The target was a bacterial polyketide cyclase: MSSEDTRRVVQGFLDEVRSGRDPDAAGRYLAASVAAHQLESENPRTLTRSPANYAEHVREFQRLFGDFTLRVDELLVDGDRAYARWTQFGRHLAEMDGYPPSGAPVALIDSACYRVENGKIVEYWIQADRMGLAPQLRAR

The starting nanobody, numbered sequentially along the chain, was: EVQLVESGGGLVQPGRSLTLSCAASGFTFSIYEMGWYRQAPGKQRELVAAIDGSSTAYADSVKGRFTISRDNAKNSIYLQMNSLRPEDTALYYCAAHQDNGPFLYWGQGTQVTVSS

Co-folded model of the target and the binder:
Amino acid sequence: MSSEDTRRVVQGFLDEVRSGRDPDAAGRYLAASVAAHQLESENPRTLTRSPANYAEHVREFQRLFGDFTLRVDELLVDGDRAYARWTQFGRHLAEMDGYPPSGAPVALIDSACYRVENGKIVEYWIQADRMGLAPQLRAR
Amino acid sequence: EVQLVESGGGLVQPGRSLTLSCAASGFTFSIYEMGWYRQAPGKQRELVAAIDGSSTAYADSVKGRFTISRDNAKNSIYLQMNSLRPEDTALYYCAAHQDNGPFLYWGQGTQVTVSS
């Protein structure tokens, strides 16, 4: 897989699916069965995702954070791998970490490494800035 | 309000079976990763089993003996624990995690004690 092809797939996925613009487009970018590594040092685990399952997760983000926007801050590509870092800007629209919805702006920074095979994402390693969100929920 | 309420713990003899239940409310249950964690005295809390959709993950120590399942209509997950061993003795917690999201919700836990 060329770096150009890898970039096209991952950029398209972030711009169209993870952004919330069209979650139902997930199947254009994700393989039927994707290994999703949750990088939490206290409880690392790997779960399997399908395009439909991923789309449902994006819709839940929309319930929690509203009509959020997503800014890709970094995209580095080498062969079949891409590292992305992005910032999500939304609002606190649902109960989170025990705090009732406030309507306040919240920002969330995430990063992931993606592996692309045959024009589709087949595997990713995701990290979220969990410590950065919590103070924003408490700031009332 | 997010709530997770565990039940089904107790005292059992080695080799026997036990089923834990967790009832959830306050979030879109069907799309959250749900899990069972446990903490023995003097040890760190560890993942036992996780489920997201139909995808599951298990700790090596329980593979083949424990089965996690979910019933989206009842907003519940279950842990079937077979061939219980004394080392399975722990406080078992239900947890809800938005996959790729920033936070976890915890129940209060249910005690499982395996003793001859």

All structures and binding outcomes described here were predicted computationally, not measured.

Carrying A50D, the binder was predicted to bind worse than the starting design, which remained the baseline. A50, in CDR2, had only grazed target R45, and the aspartate variant could not be placed confidently. The site may have lacked room for a larger, charged side chain, despite the nearby arginine.

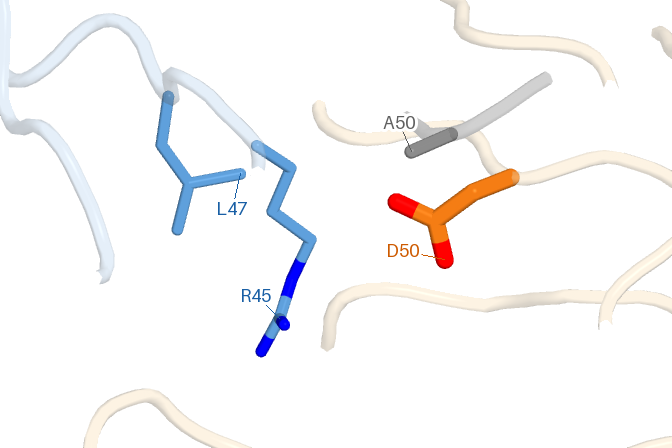
A50D near target R45 and L47, with the old side chain in gray, the new one in orange and target residues in blue. In every panel, a dashed line is a polar contact in that particular model; the text counts only contacts that most of the models share.

For the D52N/G101A variant, predicted binding was about the same, and neither change was kept. In CDR2, N52 still lay against target L47 but lost the aspartate's salt bridge to R49 and hydrogen bond to H57. CDR3 position 101 remained peripheral. New contacts elsewhere, including a hydrogen bond from binder Q98 to target H57, may have offset the losses.

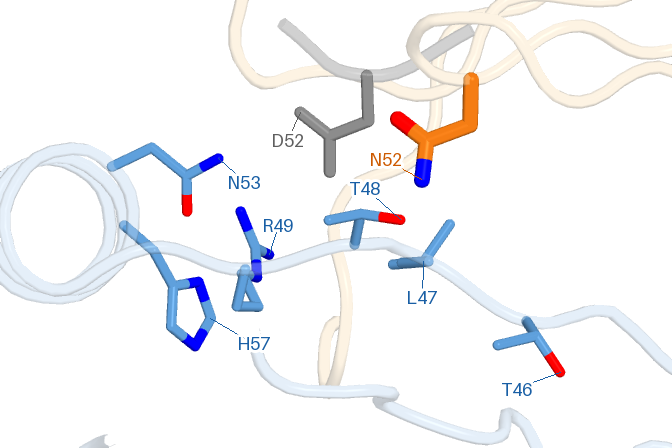
D52N near target L47, R49, N53 and H57.

With T28V/S55H in place, modelled engagement of the target was weaker, and the baseline stood. The changes removed two hydrogen-bonding residues: T28 in CDR1 had bonded to target E60, and S55 in CDR2 to the backbone of target T48. No reliable pose emerged, and the effects of the two changes could not be separated.

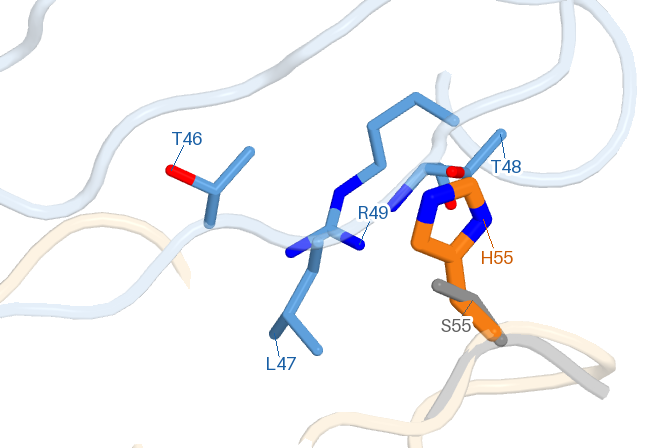
S55H, laid onto the earlier design's pose, beside target T46, L47, T48 and R49.

Carrying T56I/D99G, the binder was expected to bind worse than the baseline and was set aside. T56 in CDR2 had barely reached target L47, whereas D99 in CDR3 had formed a salt bridge with target R49 and rested against H57. The variant's placement was uncertain, and neither change could be singled out as the cause.

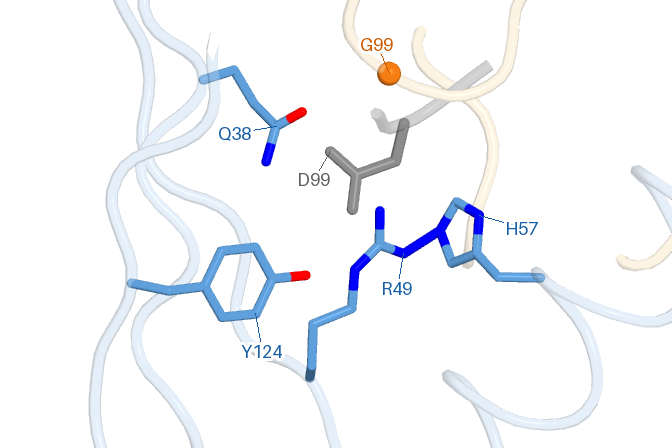
D99G near target Q38, R49, H57 and Y124.

For the Q98L variant, predicted binding improved, making it the new baseline. The CDR3 glutamine had packed against target E60 and F61; leucine kept both contacts and also reached H57. A nonpolar side chain plausibly suited this helical surface, with its aromatic rings, better than a polar amide did.

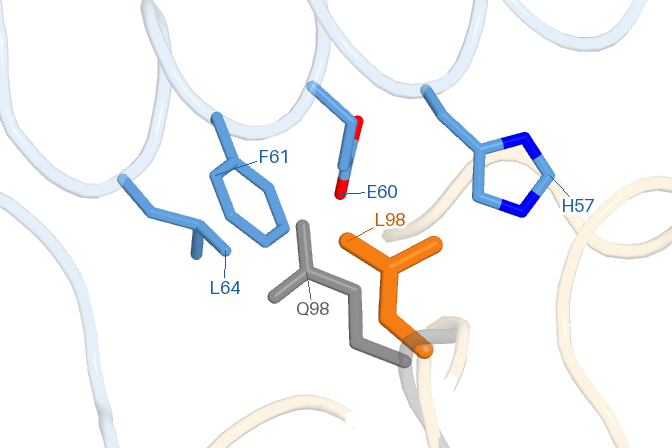
Q98L near target H57, E60, F61 and L64.

With P102F in place, the target was engaged about as well in the model, and proline was retained. Both residues at this CDR3 position rested on target L133, so the larger ring apparently found little additional surface to use.

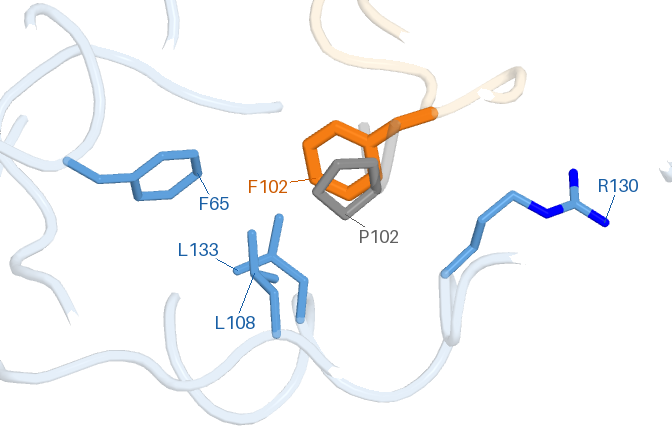
P102F near target F65, L108, R130 and L133.

Carrying L98R, the binder was predicted to bind like the baseline, which kept L98. The pose shifted, and arginine left the helical patch for target M96 and D97, forming a salt bridge with the latter. Binder Y32 lost its hydrogen bond to target E60, while binder S54 and S55 gained bonds to target N53 and R49, respectively. One set of contacts seemed to have been traded for another of similar value.

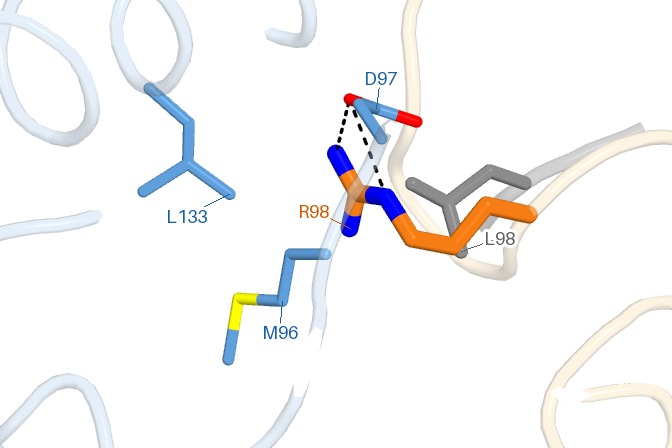
L98R, with the old binder laid onto the new pose, near target M96, D97 and L133.

For the L104Y variant, predicted binding was far better, and the change joined Q98L in the baseline. Leucine at this CDR3 position had only brushed target D97. Tyrosine packed against target E40 and hydrogen-bonded to both E40 and R45, suggesting that a hydroxyl-bearing ring had the reach and polarity for this charged pair. Nearby, binder N100 gained a hydrogen bond to target D110, and binder D99 and P102 settled against target Y124 and F65, respectively.

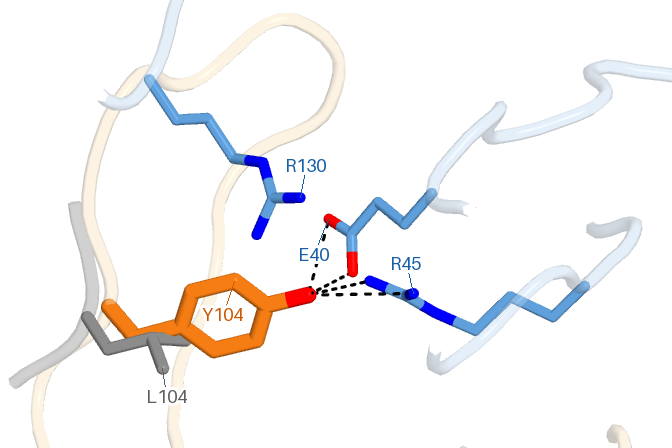
L104Y near target E40, R45 and R130.

With L98V in place, computed engagement matched the baseline, and the change was not adopted. Valine kept the contacts with target E60 and F61 but fell short of H57, which binder D99 contacted instead. A smaller aliphatic residue thus appeared sufficient.

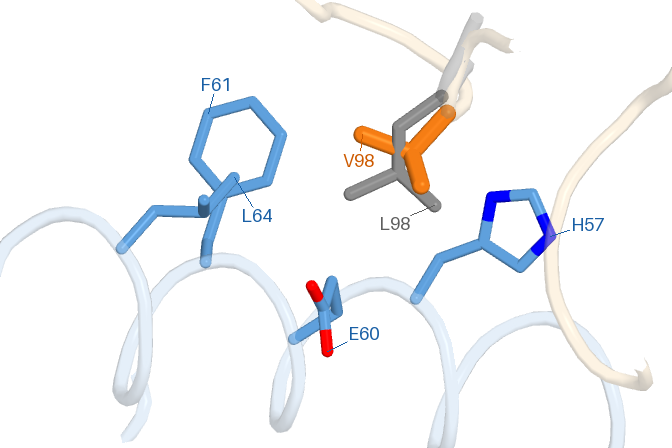
L98V near target H57, E60, F61 and L64.

Carrying Y104Q, the binder was predicted to bind worse, so Y104 stayed. Glutamine lost the interactions with target E40 and R45 and only skimmed D97, while binder P102 lost its packing against target F65. Polarity alone seemed insufficient without the length and rigidity of tyrosine.

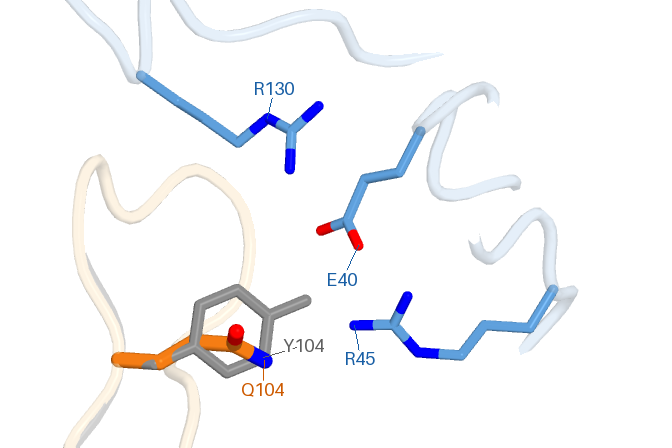
Y104Q near target E40, R45 and R130.

For the Y32P/S55G variant, predicted binding was far worse, and both changes were discarded. Y32 in CDR1 had packed against and hydrogen-bonded to target E60, while binder S55 had lain along target L47 and T48, bonding to the T48 backbone. The variant yielded no dependable pose. Lost side-chain contacts or altered loop conformations could have been responsible, but this step isolated neither change.

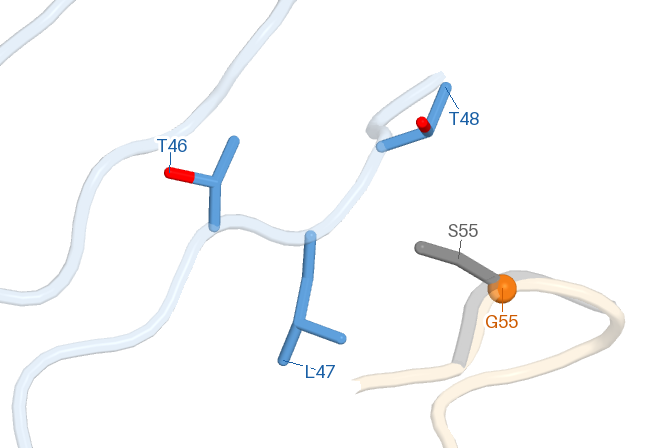
S55G, laid onto the earlier design's pose, beside target T46, L47 and T48.

With S55L in place, modelled engagement was far weaker, and serine was retained. Leucine still packed against target L47 and T48 but lacked the hydrogen bond to the T48 backbone. Contacts from binder Y37 to target N43 and from binder D99 to target Y124 also disappeared. This strand appeared to favor a small hydroxyl group over hydrophobic bulk.

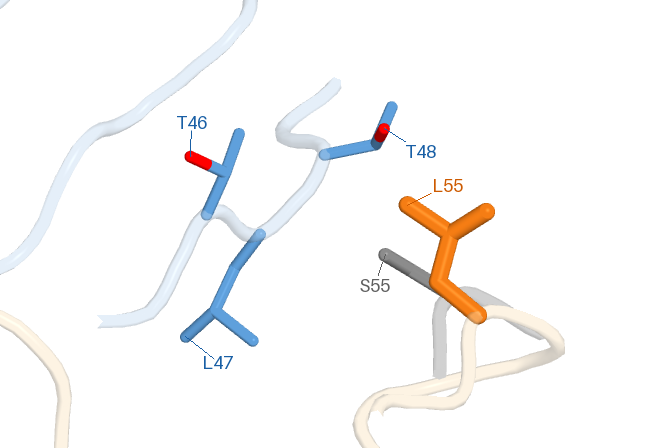
S55L beside target T46, L47 and T48.

Carrying D99G/N100G, the binder was expected to bind like the baseline, which was left unchanged. Binder D99 had hydrogen-bonded to target Q38 and Y124 and formed a salt bridge with R49; binder N100 had bonded to target D110 and packed against I126. The glycines made only glancing contacts, apart from a backbone hydrogen bond from G100 to target Q38. The contacts did not explain why such losses were tolerated.

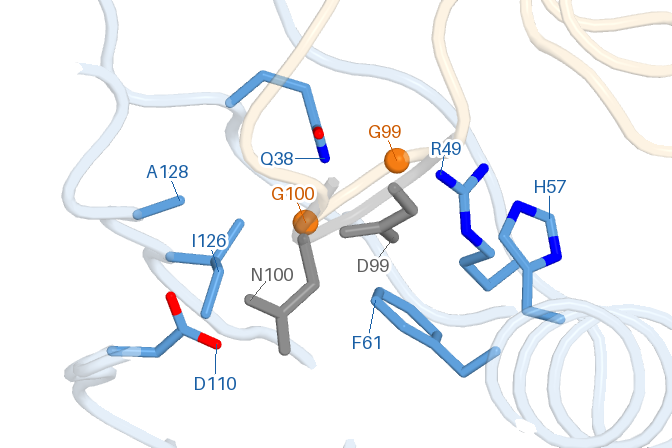
D99G/N100G near target Q38, R49, H57, D110 and I126.

For the P102E variant, predicted binding was worse, and the change was dropped. Proline had sat against the hydrophobic target residues F65, L108 and L133. Glutamate contacted target L108 and A128 but brought its negative charge close to D110. Repulsion and the cost of burying a carboxylate probably both contributed.

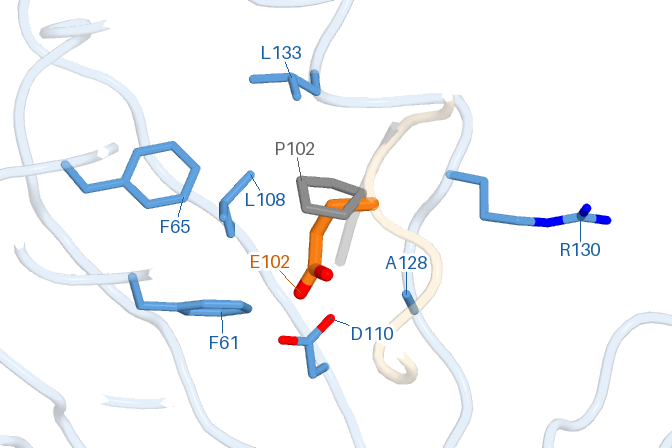
P102E near target F65, L108, D110, A128 and L133.

With S55N in place, the target was engaged less well in the model, and the baseline again kept serine. Asparagine hydrogen-bonded to target T48 but did not reproduce the bond to its backbone or the packing along the strand. Hydrogen bonds from binder L47 to target N43 and from binder N100 to target D110 were also lost. Size and geometry seemed to matter here alongside polarity.

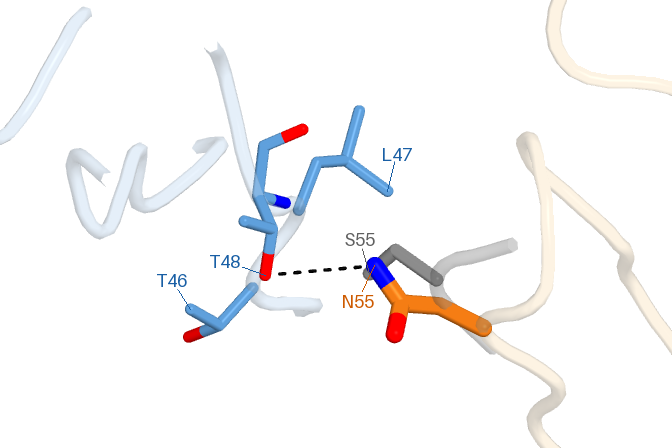
S55N beside target T46, L47 and T48.

Carrying T28P/I31V, the binder was predicted to bind better than the baseline, and both CDR1 changes were kept. By this step T28 only grazed target E60 and R63, whereas proline packed against both. V31 preserved the isoleucine's contacts with target E56 and E60 and its backbone hydrogen bond to H57, and added packing against H57. Binder D52 also gained a hydrogen bond to target N53, although binder D52 and S55 no longer rested on target L47. The pair may have seated CDR1 more closely on the helix, but neither change could be credited alone.

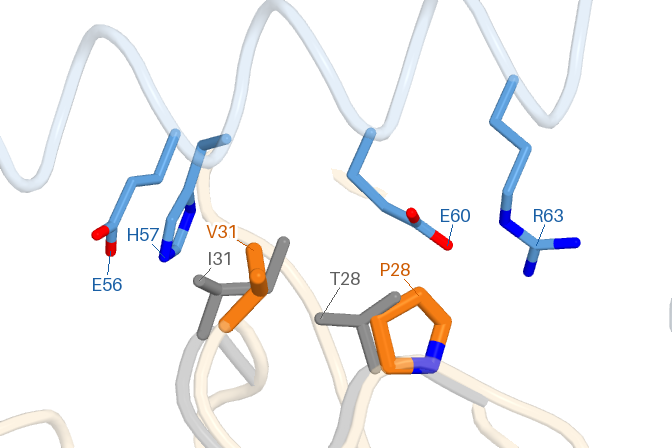
T28P/I31V near target E56, H57, E60 and R63.

The best design overall, T28P/I31V/Q98L/L104Y, had a confidently modelled interface and was predicted to bind far better than the start: EVQLVESGGGLVQPGRSLTLSCAASGFPFSVYEMGWYRQAPGKQRELVAAIDGSSTAYADSVKGRFTISRDNAKNSIYLQMNSLRPEDTALYYCAAHLDNGPFYYWGQGTQVTVSS

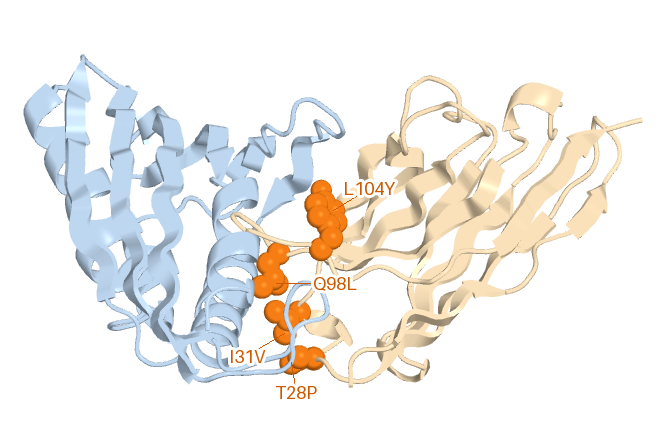
The whole final complex, with the target in pale blue, the binder in pale orange and the side chains that differ from the start as orange spheres.

Taken together, the predictions most clearly favored tyrosine at binder position 104, bridging target E40 and R45, and serine at 55, bonding to the backbone of target T48. Against the target helix spanning E56 to R63, they favored leucine or valine at binder position 98 and the P28/V31 pair, with Y32 retained beside target E60; arginine at 98 was tolerated with a shifted pose. Binder position 102 suited a nonpolar residue, either proline or phenylalanine, against target L133. The salt bridges from binder D52 and D99 to target R49 persisted in the best design, although each was lost in one paired change with little predicted effect. The predictions disfavored acidic residues at binder positions 50 and 102, leucine or asparagine at 55, leucine or glutamine at 104, and the combinations T28V/S55H, T56I/D99G and Y32P/S55G.